User: The target is 7-cyano-7-deazaguanine synthase from Halobacteria: MPESVLLLSGGLDSATLAYTHRPDLTVTVDYGQCCADAEIQASAQIADQLNLEHEVIEVDCENLGAGTMAGQQETDLGDAPEWWPYRNQLVVTLVAMKVVRRGADRLLVGAVADDQSHADGEAEFFELMDSLLSFQEGDLGVVAPAIDRTTEEFVCEVNPPESLLGWTHSCTASNTACGECRSCKKRQRVLTRVY

My starting design is an 83-residue minibinder: MSKEKLEKLLEIFEKAAKDVTPESVTKLFKAFEEYGLFGNVELDLLKQTIARYALNPEAVSKEKVKETIERIIEVLKELIEEA

A model of the two together, with the target as the first chain:
Amino acid sequence: MPESVLLLSGGLDSATLAYTHRPDLTVTVDYGQCCADAEIQASAQIADQLNLEHEVIEVDCENLGAGTMAGQQETDLGDAPEWWPYRNQLVVTLVAMKVVRRGADRLLVGAVADDQSHADGEAEFFELMDSLLSFQEGDLGVVAPAIDRTTEEFVCEVNPPESLLGWTHSCTASNTACGECRSCKKRQRVLTRVY
Amino acid sequence: MSKEKLEKLLEIFEKAAKDVTPESVTKLFKAFEEYGLFGNVELDLLKQTIARYALNPEAVSKEKVKETIERIIEVLKELIEEA
């Protein structure tokens, strides 16, 4: 019975969180995003290297997405081209559905302070989600342990081995890193400054 | 990165480029990480391509992986000359 469950997306933040918190279970969600294969494979390798359990949820929401992660033009509702409506609400809910019947106490998410592109990455959002989940059956909560730090600060403090972070996938545009999207550029800045 | 580490890494890549398989690329990837190359943006990007092949050989063509390894070798030679 997993007490703690981590949303593992294959990126720097979630991999660092997995490294330092060692959750009982990691879960990756494929909701139809273009980079789903890379996220799943990176997450599986990260979990394997850390000797953590890893499971995948697949729900095809591709026809409901918006922005570049859905292969569409930018919208004027979000601040960034990779905006997907209600993404973290969807993903947290899907993981909650998977694990609430298994007696999980809390979901860990890798949200950080410098992710200001979308409202569903903010501390207040996760407080609202925590309230919503804990209001319901099963006493499940959600927490973002790194929300008060930037990716750079968090990775620097935890200092995961390069052998772990080398498997991560940051690109939001494709399954093979493009080097040019906002997420690829953030990876480049973080890794060159910390390592 | 020290010139000595760069030269050792170059030897490893040149030797392994002869026989590209998911297994040999995994060994290259691990050698790459042992010597620590995150400080070079181009090498990190090239490393991500070989990682994808190591995890899923169908995600990246063998031809693309060979081109990537050859580009890594070129970059390593340039870094050695600068050291």

Where does it sit?

Expert: It lies across several target helices and loops, including Gln41, the stretch from Glu162 to Trp167, and the loop around Ala177. All structures and binding changes here are computed predictions, not measurements.

User: What would you expect from mutating binder Leu55 to Arg? The leucine rests against target Gln41, Gln45 and Trp167.

Expert: Expect much weaker binding. The mutant has no reliable predicted placement, probably because a long, charged side chain fits poorly where leucine packs.

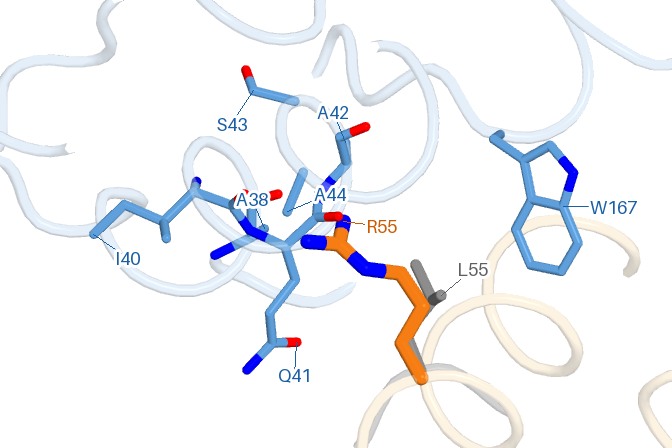
Leu55 to Arg, overlaid on the earlier pose near target Gln41 and Trp167, with the old side chain gray, the new one orange and target residues blue. Only one of the repeated predictions is pictured each time, with dashes for its possible hydrogen bonds; only those that persist from model to model count as bonds in the text.

User: Is Phe38 to Glu likely to make the binder stickier? This loop residue touches target Glu162, Leu165, Gly166, Leu191 and Tyr195.

Expert: No, it is predicted to be less sticky. Only the Glu162 and Tyr195 contacts remain. Glutamate likely gives up hydrophobic packing while bringing a negative charge close to Glu162.

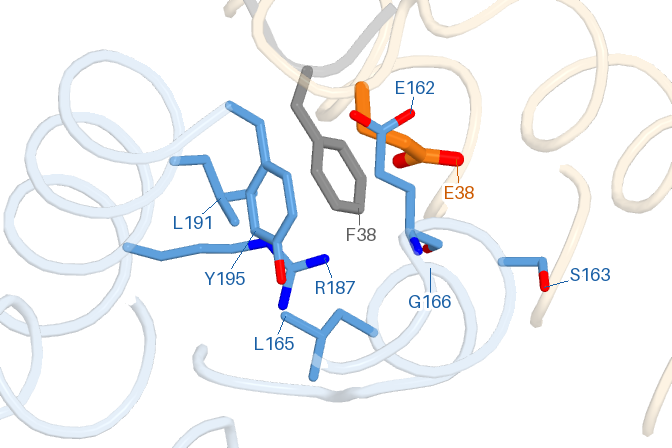
Phe38 to Glu, with target Glu162, Leu165, Leu191 and Tyr195.

User: Could binder Arg52 to Leu, in helix 3, weaken the interaction? The arginine contacts target Ala38 and Asn175, hydrogen-bonding to Gln41 and the Asn175 backbone.

Expert: Yes, predicted binding falls sharply. Leucine keeps only the packing against Asn175, and its side chain cannot form hydrogen bonds, which probably explains the drop.

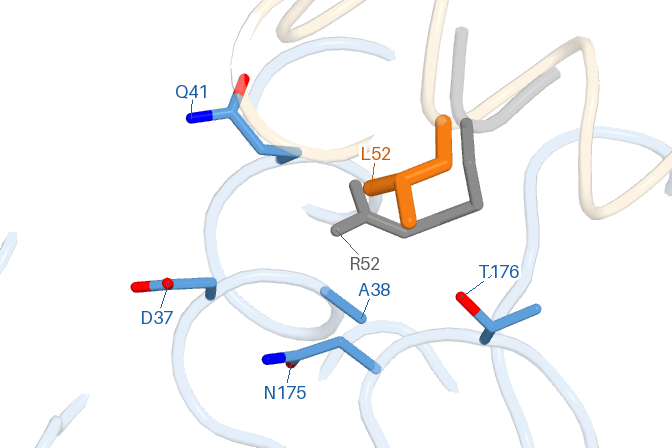
Arg52 to Leu, with target Ala38, Gln41 and Asn175.

User: What about binder Phe38 to His, putting a different ring against target Leu165, Leu191 and their neighbors?

Expert: Expect weaker binding. Histidine touches target Glu162 and Tyr195 and hydrogen-bonds to the Glu162 backbone, but loses Gly166 and both leucines. A smaller, polar ring apparently cannot cover this hydrophobic patch.

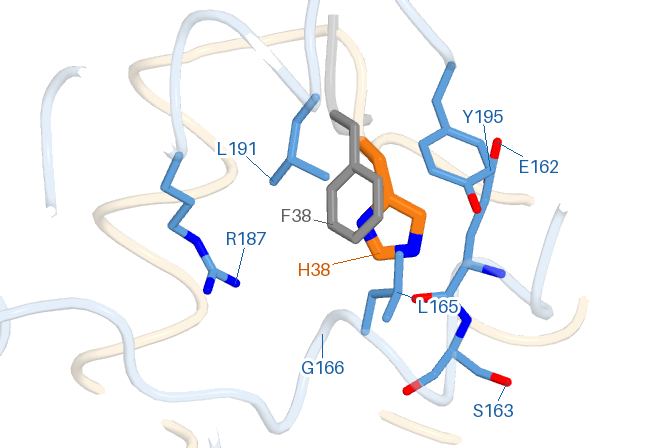
Phe38 to His, with target Glu162, Leu165, Leu191 and Tyr195.

User: Would Asn56 to Asp make the binder stickier? This loop asparagine leans on target Gln41.

Expert: Yes, the prediction is stickier. Aspartate keeps that contact and adds a hydrogen bond to Gln41, plausibly because its carboxylate is a good acceptor for the glutamine's amide. This mutant becomes the best design so far, and Asp56 carries forward.

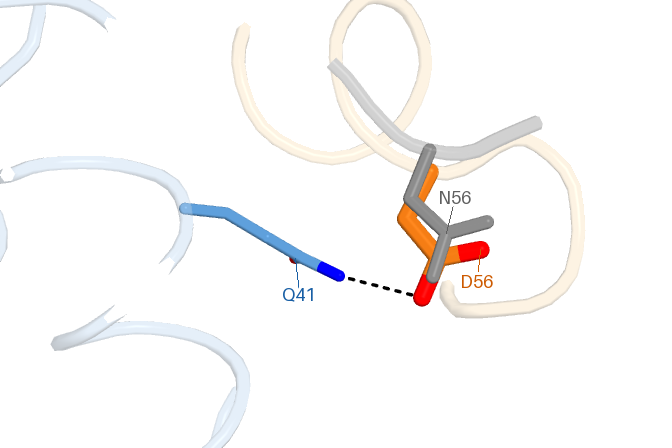
Asn56 to Asp, beside target Gln41.

User: Could binder Arg52 to Asn weaken things, given arginine's hydrogen bonds to target Gln41 and Asn175?

Expert: Yes, it is expected to weaken binding greatly. No dependable docked arrangement emerges. Asparagine is polar, but probably too short to bridge those partners.

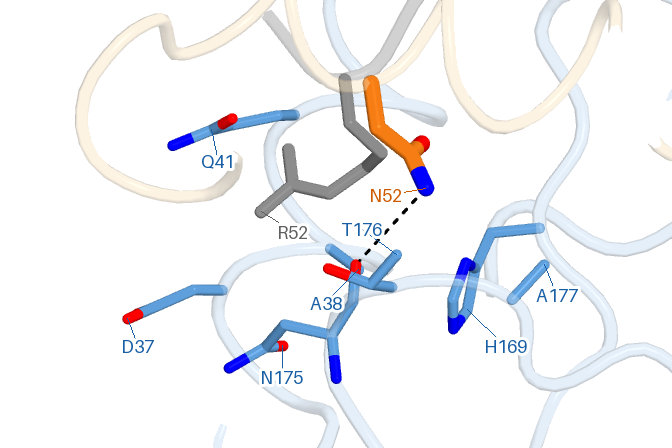
Arg52 to Asn, with target Ala38, Gln41 and Asn175.

User: What would you expect from binder Gly36 to His? This loop glycine only grazes target Glu162.

Expert: Expect roughly unchanged binding. Histidine also just brushes Glu162, so it seems to add little, and binder Phe38 loses a backbone hydrogen bond to that residue. Gly36 stays.

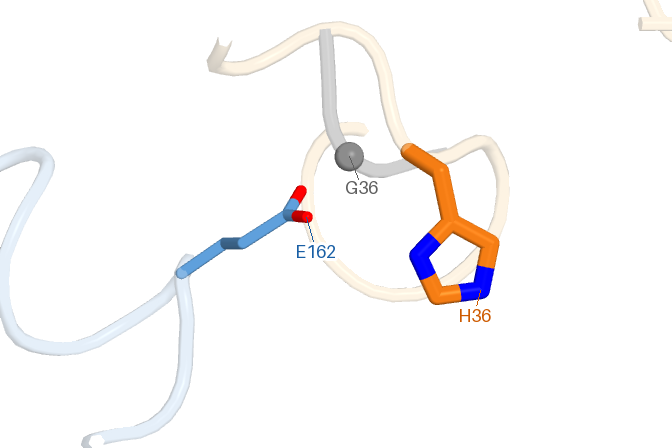
Gly36 to His, near target Glu162.

User: Is Lys47 to Arg, in helix 3, likely to make the binder stickier? The lysine hardly reaches target Gly166.

Expert: No, predicted binding is about the same. Arginine skims target Glu162 and Gly166, so the swap seemingly preserves the charge without adding a firm contact. It is not kept.

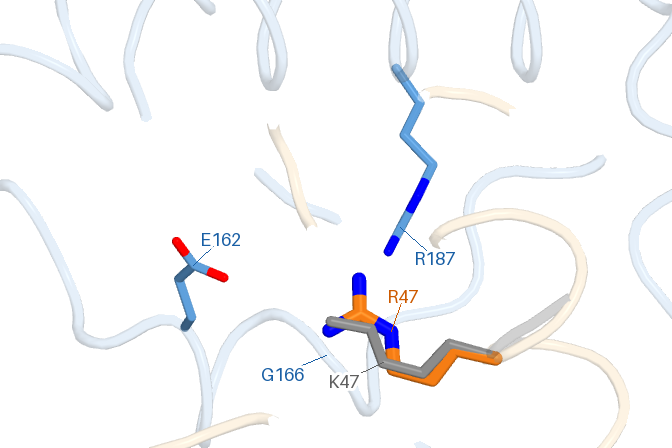
Lys47 to Arg, with target Glu162, Gly166 and Arg187.

User: Could binder Leu45 to Val weaken the interaction? This helix 3 leucine nestles against target Ala177 and Gly179.

Expert: Yes, modelled binding is far weaker. Valine makes only glancing contact with those residues and target Gln188, and binder Phe38 loses its backbone hydrogen bond to target Glu162. Valine likely lacks the reach to pack against this loop.

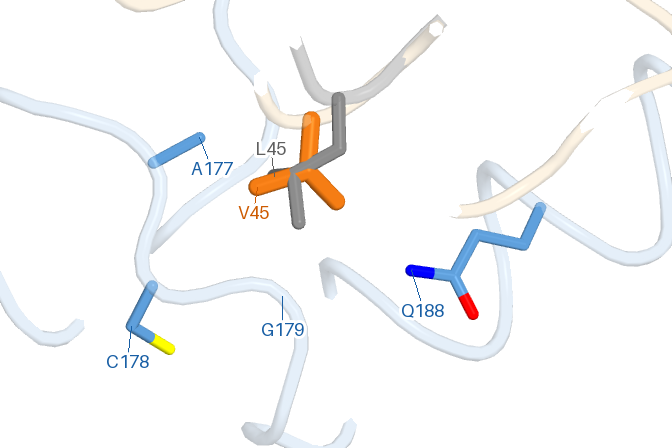
Leu45 to Val, with target Ala177, Gly179 and Gln188.

User: What would binder Ala51 to Arg do? The alanine, in helix 3, sits against target Trp167.

Expert: Expect much weaker binding. Arginine still touches Trp167 and even hydrogen-bonds to its backbone, but binder Phe38's backbone bond to target Glu162 disappears. The added bulk may disturb the surrounding fit.

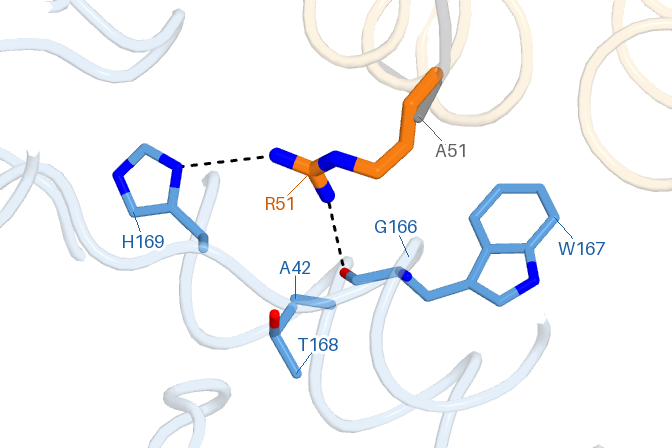
Ala51 to Arg, with target Gly166, Trp167 and Thr168.

User: Would Leu55 to Val make the binder stickier where leucine meets target Gln41, Gln45 and Trp167?

Expert: No, it is predicted to be far less sticky. Valine retains only Trp167. Binder Glu33 gains a hydrogen bond to target Ser163, while binder Phe38 loses its backbone bond to target Glu162. Taken with the arginine mutant, this suggests the position needs both reach and a nonpolar side chain.

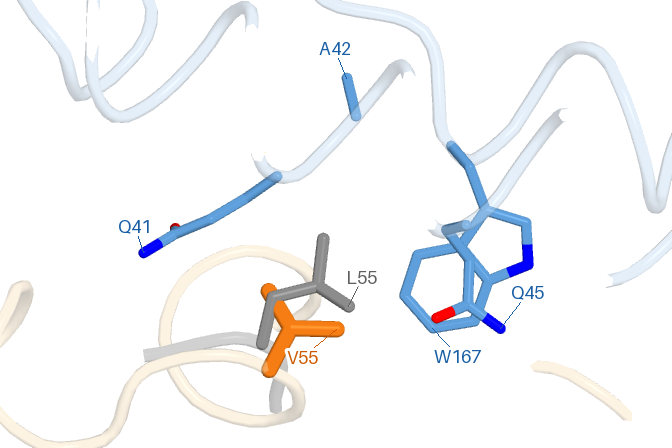
Leu55 to Val, with target Gln41, Gln45 and Trp167.

User: Could binder Lys47 to Met weaken the interaction? The lysine has just that faint contact with target Gly166.

Expert: Unlikely; it is predicted to strengthen it. Methionine has no consistent target contact, but binder Thr26 now meets target Trp167, binder Glu33 hydrogen-bonds to target Ser163, and binder Arg52 reaches target Thr176. Removing the positive charge, which arginine retains, may let the binder settle better, though direct contacts don't explain it. With Met47 and Asp56, this is now the best design so far.

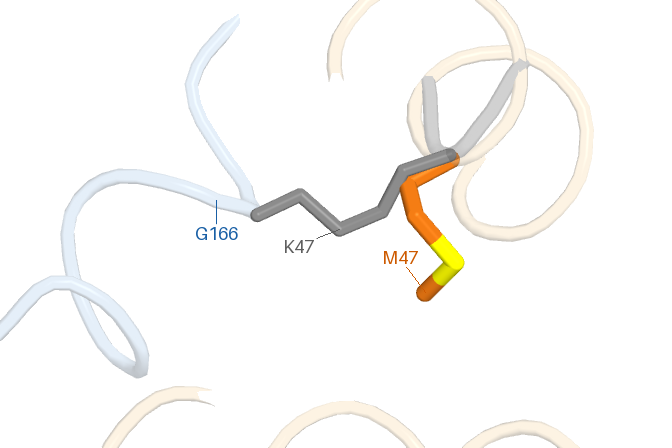
Lys47 to Met, near target Gly166.

User: What would you expect from binder Leu37 to Asn? This loop residue makes a backbone hydrogen bond to target Glu162.

Expert: Expect weaker binding. Asparagine keeps the bond and packs against target Glu162 and Tyr195. Binder Asp44 gains packing with target Arg187 and Leu191, while binder Arg52 loses target Thr176. These contacts don't clearly explain the decline.

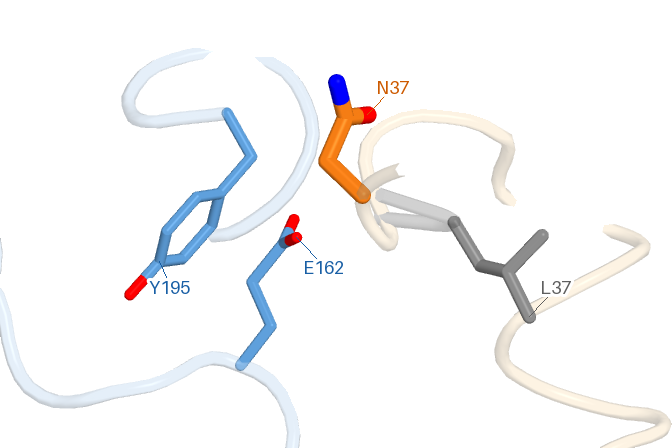
Leu37 to Asn, with target Glu162 and Tyr195.

User: Is Phe29 to Ser likely to make the binder stickier? This helix 2 ring lies against target Gly166 and Trp167.

Expert: No, predicted binding is much weaker. Serine touches only Trp167, binder Thr26 loses that tryptophan, and binder Glu33 lets go of target Ser163. The large ring probably supports the neighboring contacts too.

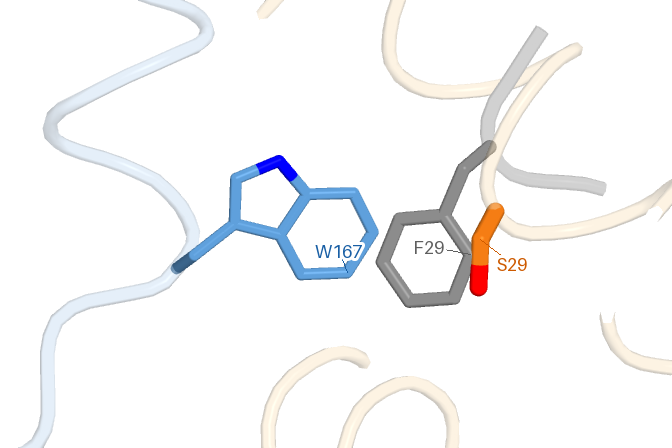
Phe29 to Ser near target Trp167, with the old binder overlaid on the new pose.

User: Could binder Ala51 to Met weaken the interaction, where alanine meets target Trp167?

Expert: Yes, the prediction is weaker binding. Methionine keeps that contact, but binder Leu37 loses its backbone hydrogen bond to target Glu162. As with arginine, there seems to be too little room.

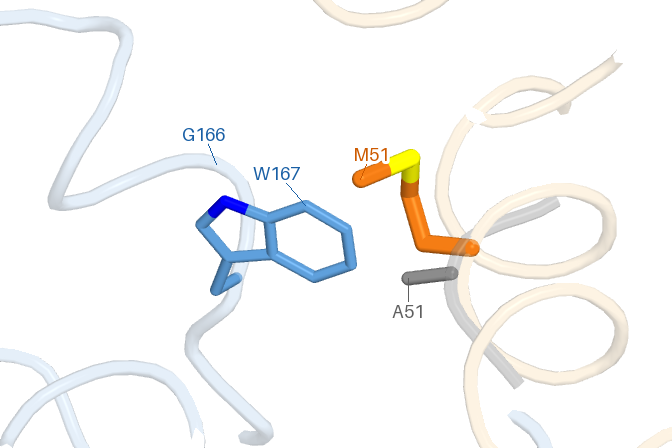
Ala51 to Met, with target Gly166 and Trp167.

User: What would binder Phe29 to Gln do, replacing the ring against target Gly166 and Trp167?

Expert: Expect much weaker binding. Glutamine holds only Trp167. Binder Leu37 and Phe38 lose their backbone bonds to target Glu162, and binder Arg52 loses target Thr176. Even a longer polar side chain apparently cannot replace the aromatic face.

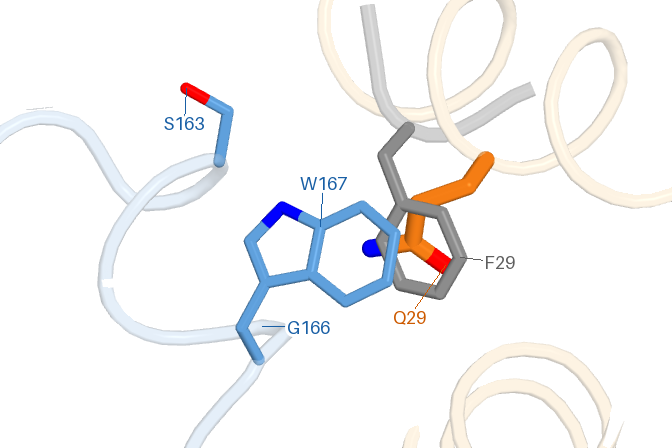
Phe29 to Gln, with target Ser163, Gly166 and Trp167.

User: Which design is best overall?

Expert: The one combining Asn56 to Asp and Lys47 to Met, predicted to bind far better than the start: MSKEKLEKLLEIFEKAAKDVTPESVTKLFKAFEEYGLFGNVELDLLMQTIARYALDPEAVSKEKVKETIERIIEVLKELIEEA

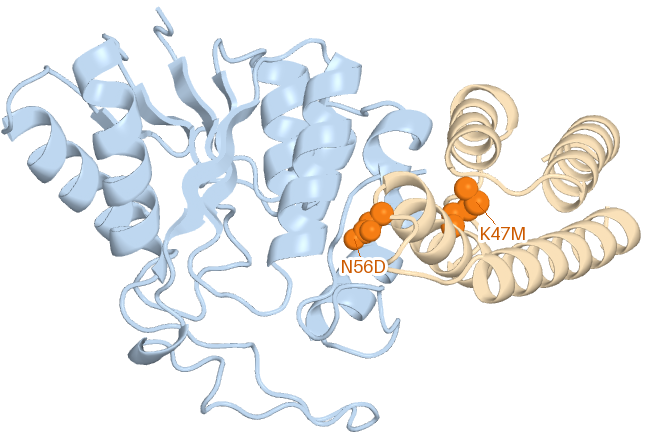
The final complex, with the target pale blue, the binder pale orange, and the changed side chains, Met47 and Asp56, as orange spheres.

User: So what does this target want from a binder?

Expert: The predictions favor large hydrophobic rings at binder Phe29, against target Trp167, and at binder Phe38, against target Leu165 and Leu191. Along binder helix 3, they favor leucine's reach at 45 and 55, a small alanine at 51, and Arg52 bridging target Gln41 and Asn175. They also prefer aspartate at binder position 56, hydrogen-bonding to target Gln41, and uncharged methionine at binder position 47.

On the binder, they argue against polar replacements for either phenylalanine, shortening Leu45, Arg52 or Leu55, adding bulk at 51, and placing arginine at 55 or asparagine at 37.